The target is a transposase IS200-like domain-containing protein from Mycobacterium branderi, and the sequence used may be a single domain of it.

Target sequence: MWSLGLHLVWSLKYRRAILGGRVAARCGELLVGIADEHGWQIVAKDVMPDHVDLLVRVGPADAPASVVRAFKGHTARVLRHEFP

The site spans strands, a helical stretch and a loop, and mixes nonpolar with charged side chains. The binder is a nanobody (VHH).

Starting binder sequence: DVQLVESGGGLVQAGGSLRVSCAASGRTDDIILMGWFRQAPGKEREFVAAILLRDDTTYYADSVKGRFTISRDSAKNTVYLQMNSLKPEDTAVYYCAASEANIYDPPLLPVLEYYWGQGTQVTVSS

Co-folded model of the target and the binder:
Amino acid sequence: MWSLGLHLVWSLKYRRAILGGRVAARCGELLVGIADEHGWQIVAKDVMPDHVDLLVRVGPADAPASVVRAFKGHTARVLRHEFP
Amino acid sequence: DVQLVESGGGLVQAGGSLRVSCAASGRTDDIILMGWFRQAPGKEREFVAAILLRDDTTYYADSVKGRFTISRDSAKNTVYLQMNSLKPEDTAVYYCAASEANIYDPPLLPVLEYYWGQGTQVTVSS
């Protein structure tokens, strides 16, 4: 089976510095869920209080822009709701 | 939200040099990558150079490597593109771009979502 490896990084933001670790932990859970939902394989993730570094394998029909939007967009929406 | 303002474009003779700059303002906290694209008449917008704000890692299109240098000042809200040994084919509108994400594979950088400046014209005469 053929796959494409994408190495993505984006920033995490939160309103209070003391929430950074909780935000990072929850983000890690969300990333796994998104990958499972789309059938993508997380090869490595490093979720820090200030950024996400993600290496993921996706299918040949998965557009890189859509993959970035799926991970970054969904995590941002959920985290904004849970950590207002 | 994020405003990008380019300056420094103009007319220059082939073989000459020009420096363009881009100042970012507004909600810049989430920006991690800044750079430049260009668009010549009748062509698609193409990647030129980018710099990762965390560690100053730089990326260049093959067509400009060795001639152009991207940099930023210590304030970290302004980026520069030093363009040396300019050729007529470098003639284009140069757009500042900023992204909240990075993809480490340079050919995939154009697929990111960017905030865009209004562009500055660079014209290289024979």

All structures and outcomes here are computed, not measured: each verdict rests on how a predicted interface is rated. Every variant edits the baseline, meaning the best binder so far, and is compared with it. Numbering is sequential along each chain.

## Variant 1

What does p.Glu113Asp in CDR3 do?

Result: It ranks about the same, so the baseline stays. The edit shortens an acidic side chain, but neither design docks reliably enough to compare contacts.

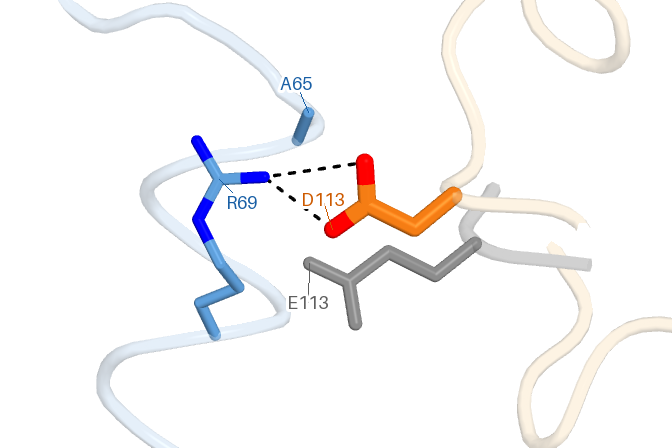
Binder edit p.Glu113Asp, old side chain gray and new orange, with target Ala65 and Arg69 in blue. These views use one predicted model apiece and draw its polar contacts as dashes; only those that persist from model to model count as bonds in the text.

## Variant 2

How do p.Asp29Asn in CDR1 and p.Tyr104His in CDR3 fare together?

Result: The pair ranks worse and is dropped. It removes a charge and shrinks an aromatic ring, but with both placements uncertain, contacts cannot explain the decline.

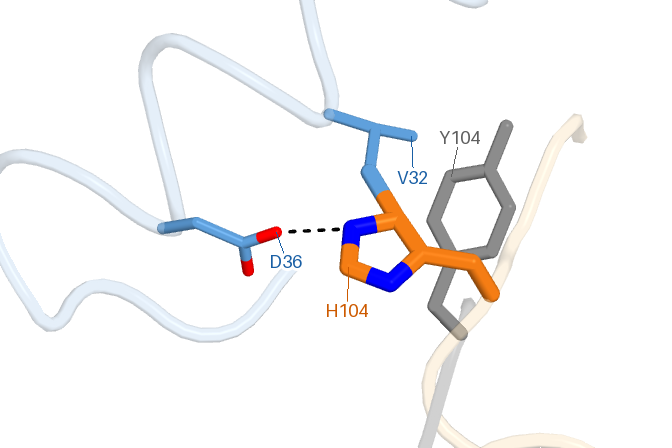
Edit p.Tyr104His with target Val32 and Asp36, the old binder overlaid on the new pose.

## Variant 3

What follows from p.Val111Leu in CDR3?

Result: This variant is predicted to bind far better and becomes the baseline. The binder now has a well-defined position, with Leu111 against target Pro64. Leucine's extra reach may help seat the loop on that nonpolar ring.

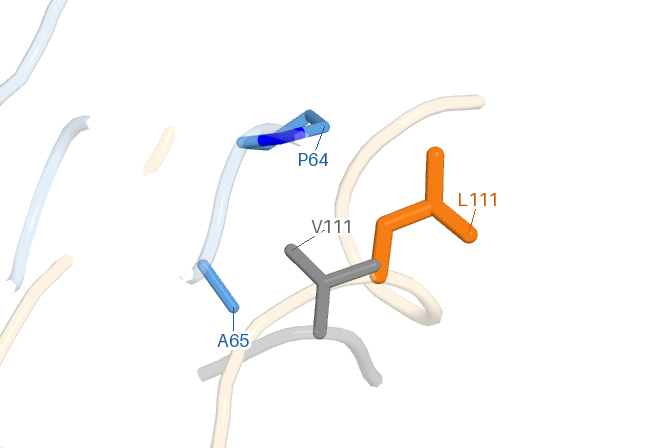
Edit p.Val111Leu with target Pro64 and Ala65.

## Variant 4

With Leu111 in the binder, what does p.Glu113Asp do?

Result: The ranking is essentially unchanged, and Glu113 stays. Either acid forms a salt bridge with target Arg69, suggesting that this pairing tolerates a shorter side chain.

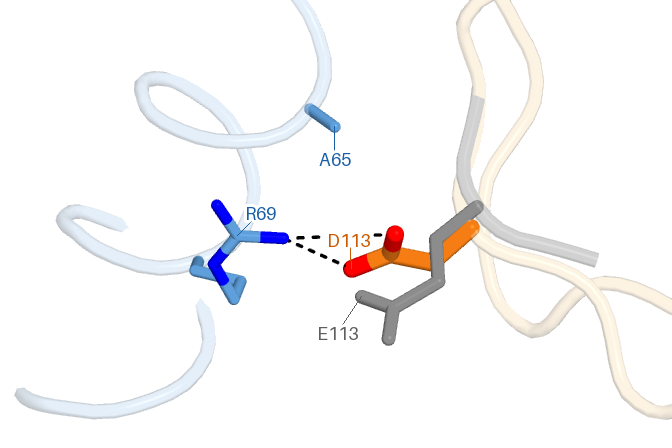
Edit p.Glu113Asp with target Ala65 and Arg69.

## Variant 5

What happens with p.Asp30Ala in CDR1 plus p.Ile103Leu in CDR3?

Result: The edits are predicted to weaken binding and are discarded. Asp30 hydrogen-bonds to target Ser11 and forms a salt bridge with target Lys13, whereas Ala30 only grazes the serine. Leu103 keeps isoleucine's contact with target Leu8 and adds target Leu6, while the binder's Asp29 gains a backbone hydrogen bond to target Lys13. The lost polar contacts may outweigh these gains, though neither edit is tested alone.

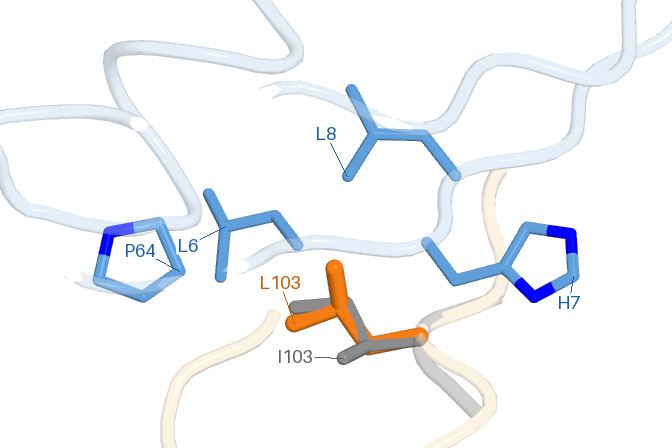
Edit p.Ile103Leu with target Leu6, His7, Leu8 and Pro64.

## Variant 6

How does p.Ile103Lys compare with the baseline?

Result: It ranks far worse, so Ile103 remains. Isoleucine rests against target Leu8, while the lysine variant cannot be placed reliably. A charged side chain probably suits this hydrophobic contact poorly.

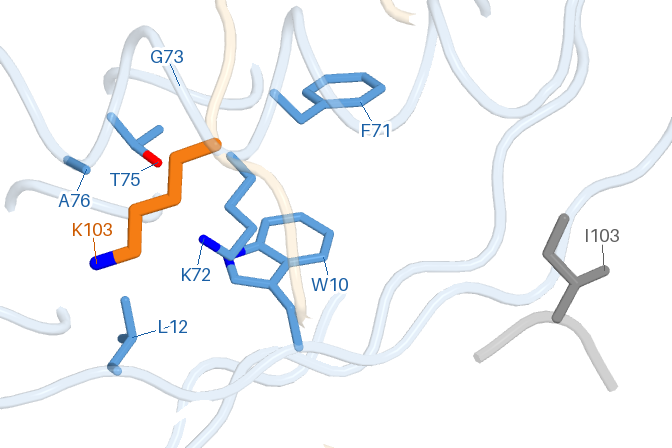
Edit p.Ile103Lys overlaid on the earlier pose, with target residues including Trp10, Phe71 and Lys72.

## Variant 7

What is the effect of p.Glu113Trp?

Result: Predicted binding is far worse, and Glu113 is retained. The salt bridge to target Arg69 disappears, and the docking becomes uncertain. Since aspartate is tolerated, lost charge, added bulk or both are likely responsible.

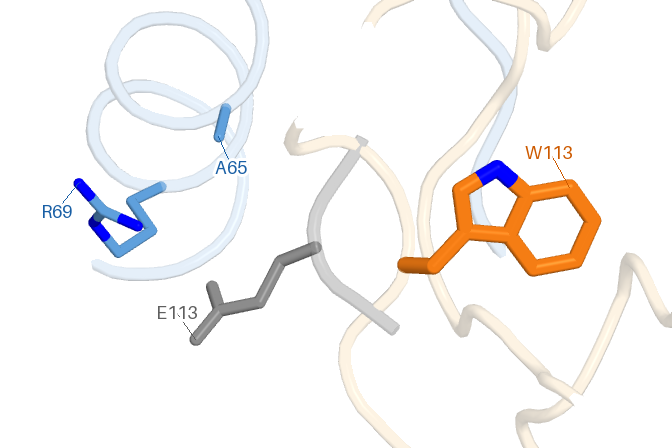
Edit p.Glu113Trp overlaid on the earlier pose, with target Ala65 and Arg69.

## Variant 8

What do p.Asn102Ala and p.Tyr104Arg do in CDR3?

Result: Together they rank better, and both enter the baseline. Ala102 preserves the backbone-to-backbone hydrogen bond with target Val9. Like tyrosine, Arg104 bonds through its backbone to that of target His7 and lies against target His7 and Val9, but it adds a salt bridge to target Asp53. That charge pair plausibly helps, although the edits' contributions are not separated.

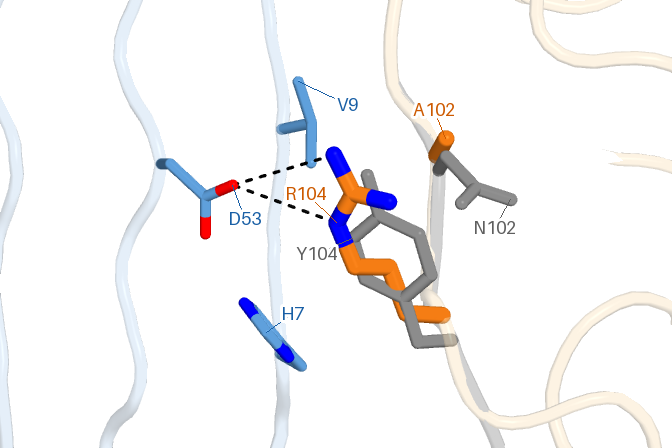
Edits p.Tyr104Arg and p.Asn102Ala with target His7, Val9 and Asp53.

## Variant 9

Where do p.Arg104Tyr and p.Leu111Val leave the design?

Result: It ranks far worse, and neither edit is kept. Tyr104 holds the backbone bond and packing but loses the salt bridge to target Asp53, which pairs with binder Arg54 instead. Val111 still meets target Pro64, while binder Ala101 loses contact with target Val68. Both edits may contribute, since each reverses all or part of an earlier gain.

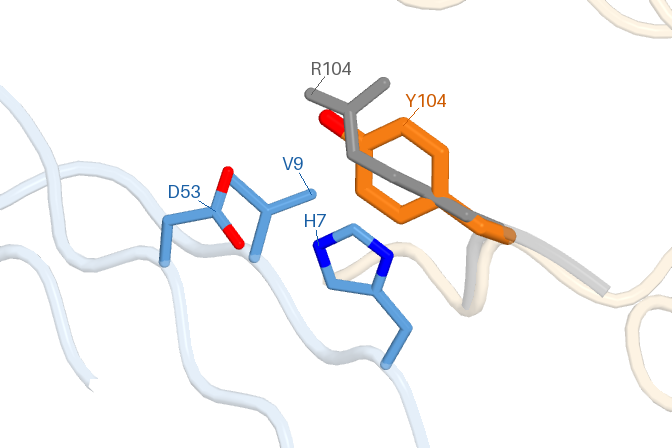
Edit p.Arg104Tyr with target His7, Val9 and Asp53.

## Variant 10

How does p.Arg54Ile in CDR2 fare?

Result: The edit is predicted to strengthen binding and is carried forward. Arg54 makes a salt bridge with target Asp50 and both hydrogen-bonds to and rests against target His51. Ile54 retains only the packing, so the contacts alone do not explain the gain. Perhaps a compact nonpolar group costs less to immobilize and strip of water.

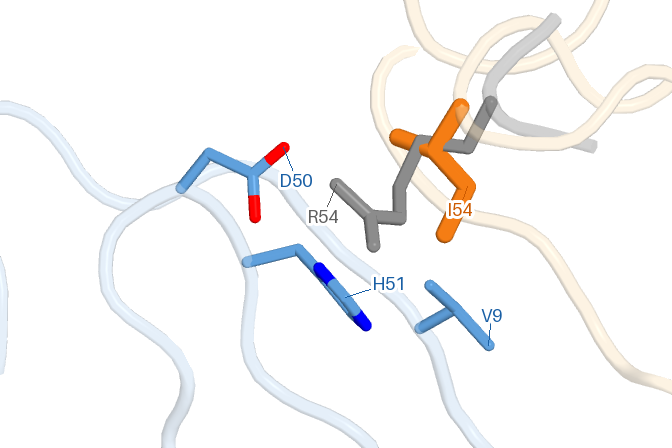
Edit p.Arg54Ile with target Val9, Asp50 and His51.

## Variant 11

What comes of p.Ala102Trp?

Result: The variant is predicted to bind far worse, so Ala102 stays. Trp102 keeps the backbone bond to target Val9 and adds packing there. Elsewhere, binder Arg104 gains a hydrogen bond to target His7 but loses its packing against target Val9, and binder Asp30 loses its salt bridge to target Lys13. The large ring seems to disturb the surrounding fit.

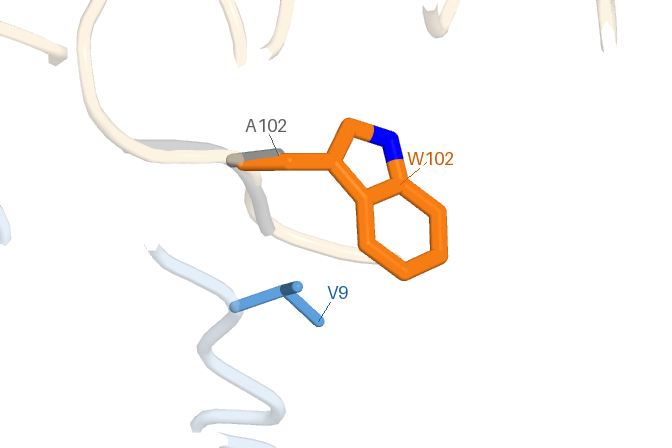
Edit p.Ala102Trp with target Val9.

## Variant 12

What happens when p.Leu108Val accompanies p.Leu111Phe in CDR3?

Result: The combination ranks worse, and both leucines remain. Leu108 skims target Gly5 and Leu6, and Val108 skims only the latter. Phe111 still contacts target Pro64. Its rigid ring may fit less well than leucine, but such similar contacts leave the cause open.

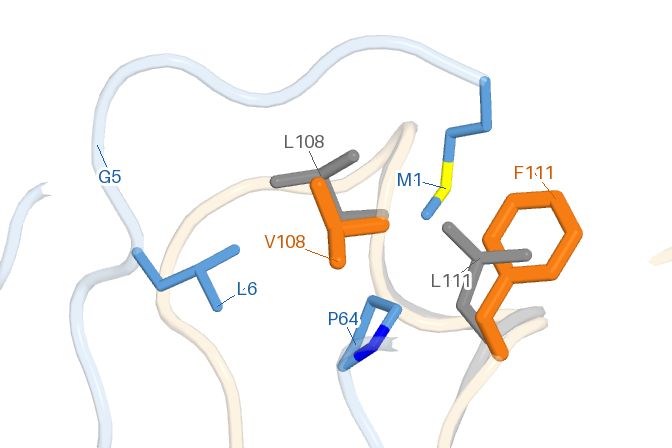
Edits p.Leu111Phe and p.Leu108Val with target Met1, Gly5, Leu6 and Pro64.

## Variant 13

How do p.Ile32Leu in CDR1 and p.Ile103Leu affect the design?

Result: They are predicted to weaken binding and are not adopted. Ile32 lies against target Val9, Trp10 and Ser11, and Leu32 loses the serine contact. Either residue at binder position 103 meets target Leu8. Isoleucine's branching may fit the strand better at one or both positions.

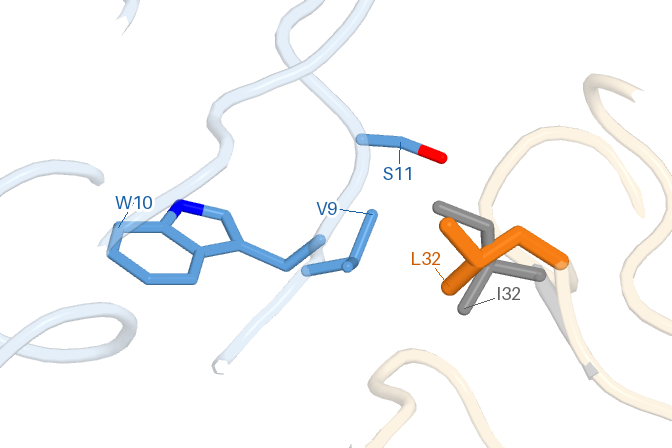
Edit p.Ile32Leu with target Val9, Trp10 and Ser11.

## Variant 14

What does p.Leu108Asp do?

Result: It ranks worse, leaving the baseline intact. Leucine's light contact with target Gly5 and Leu6 becomes a light contact with the latter alone. Placing a charge beside this nonpolar patch may carry a cost even without close packing.

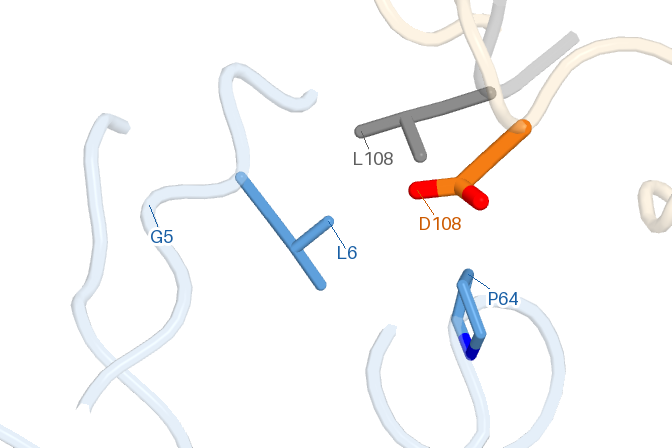
Edit p.Leu108Asp with target Gly5, Leu6 and Pro64.

## Variant 15

What follows from p.Asp30Gln with p.Ile32His?

Result: The design is predicted to bind far worse and is set aside. In the baseline, Asp30 pairs with target Lys13 and Ile32 covers target Val9, Trp10 and Ser11, but the variant has no dependable placement. Removing the charge, making the packing residue more polar, or both may unseat CDR1.

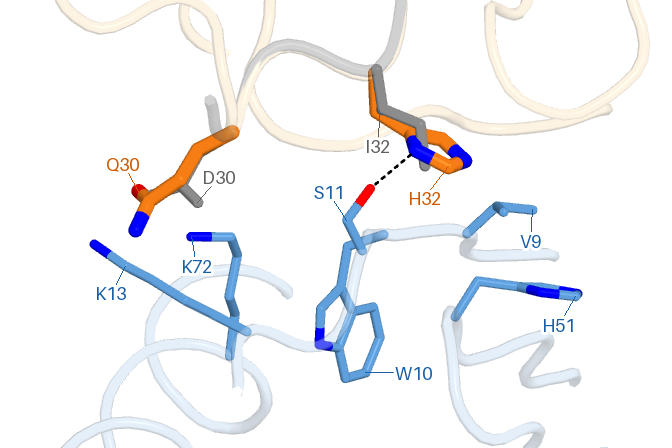
Edits p.Ile32His and p.Asp30Gln with target residues including Val9, Trp10, Ser11 and Lys13.

## Variant 16

How does the design respond to p.Asp29Trp in CDR1 and p.Ala101Leu in CDR3?

Result: It ranks far worse, and both edits are dropped. Trp29, like aspartate, only brushes target Ser11 and Lys13. Leu101 keeps alanine's contact with target Val68 and reaches target Trp10, but binder Leu111 comes away from target Pro64. Extra bulk at 101 may displace CDR3, though Trp29 could also contribute.

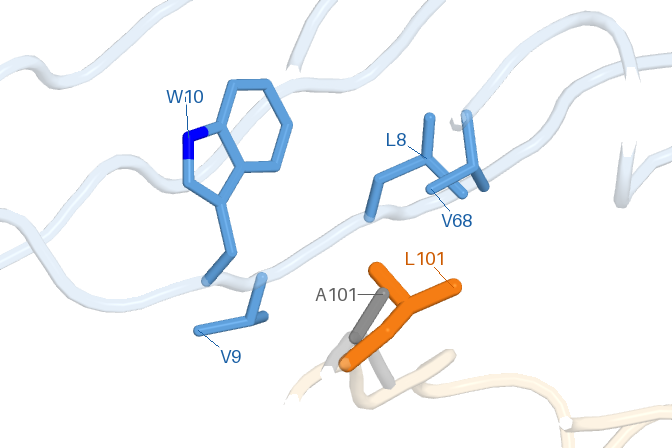
Edit p.Ala101Leu with target Leu8, Val9, Trp10 and Val68.

## Variant 17

What is the effect of p.Asp30Leu plus p.Ile54Trp?

Result: The pair is predicted to weaken binding greatly and is not kept. Leu30 lies against target Lys13 but cannot form aspartate's salt bridge. Trp54 contacts target His51, as isoleucine does. The missing charge pair is a plausible cause, with tryptophan's bulk another possibility.

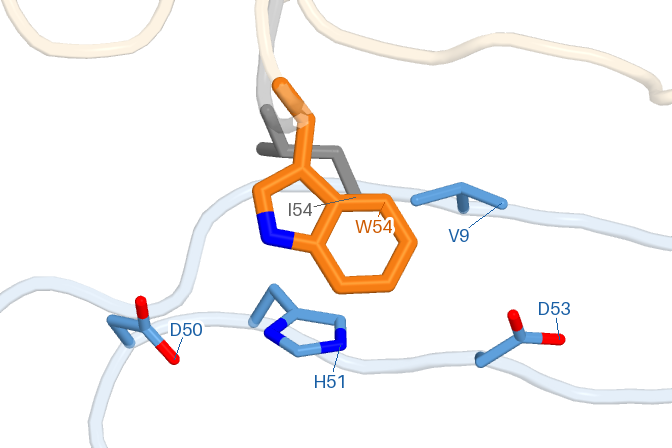
Edit p.Ile54Trp with target Val9, Asp50, His51 and Asp53.

## The resulting design

The overall best is variant 10, which carries p.Arg54Ile, p.Asn102Ala, p.Tyr104Arg and p.Val111Leu. It ranks far better than the start and has a confidently predicted interface.

Final binder sequence: DVQLVESGGGLVQAGGSLRVSCAASGRTDDIILMGWFRQAPGKEREFVAAILLIDDTTYYADSVKGRFTISRDSAKNTVYLQMNSLKPEDTAVYYCAASEAAIRDPPLLPLLEYYWGQGTQVTVSS

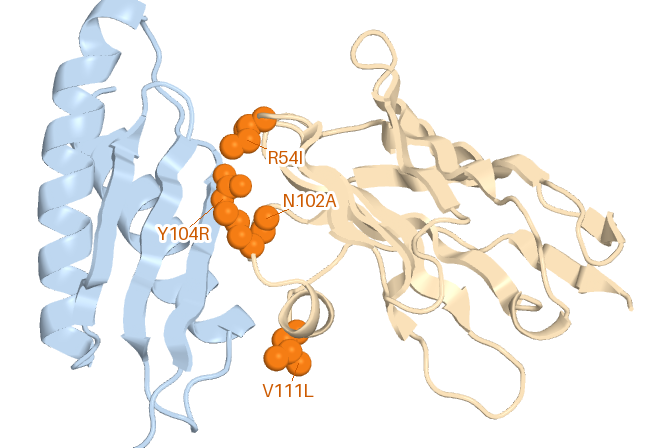
The final complex, with the target pale blue, the binder pale orange and side chains that differ from the start as orange spheres.

The predictions favor a CDR3 whose backbone pairs with the target strand, with binder positions 102 and 104 bonding to target Val9 and His7. Around this sits aliphatic packing: Ile32 on target Val9 through Ser11, Ile54 on target His51, Ala101 on target Val68, Ile103 on target Leu8 and Leu111 on target Pro64.

They also favor complementary charges: Asp30 for target Lys13, Arg104 for target Asp53, and either acid at 113 for target Arg69. Binder Glu113 also rests against target Ala65, and binder Glu100 pairs with target Lys72, although no edit tests position 100.

The predictions disfavor tryptophan at binder positions 102 or 113, lysine at 103, aspartate at 108 and valine at 111. Replacing Asp30 or Ile32, or enlarging Ala101, also fares poorly, though only in paired edits. Overall, they favor side chains matched in size and charge over bulkier ones that add a contact while costing others.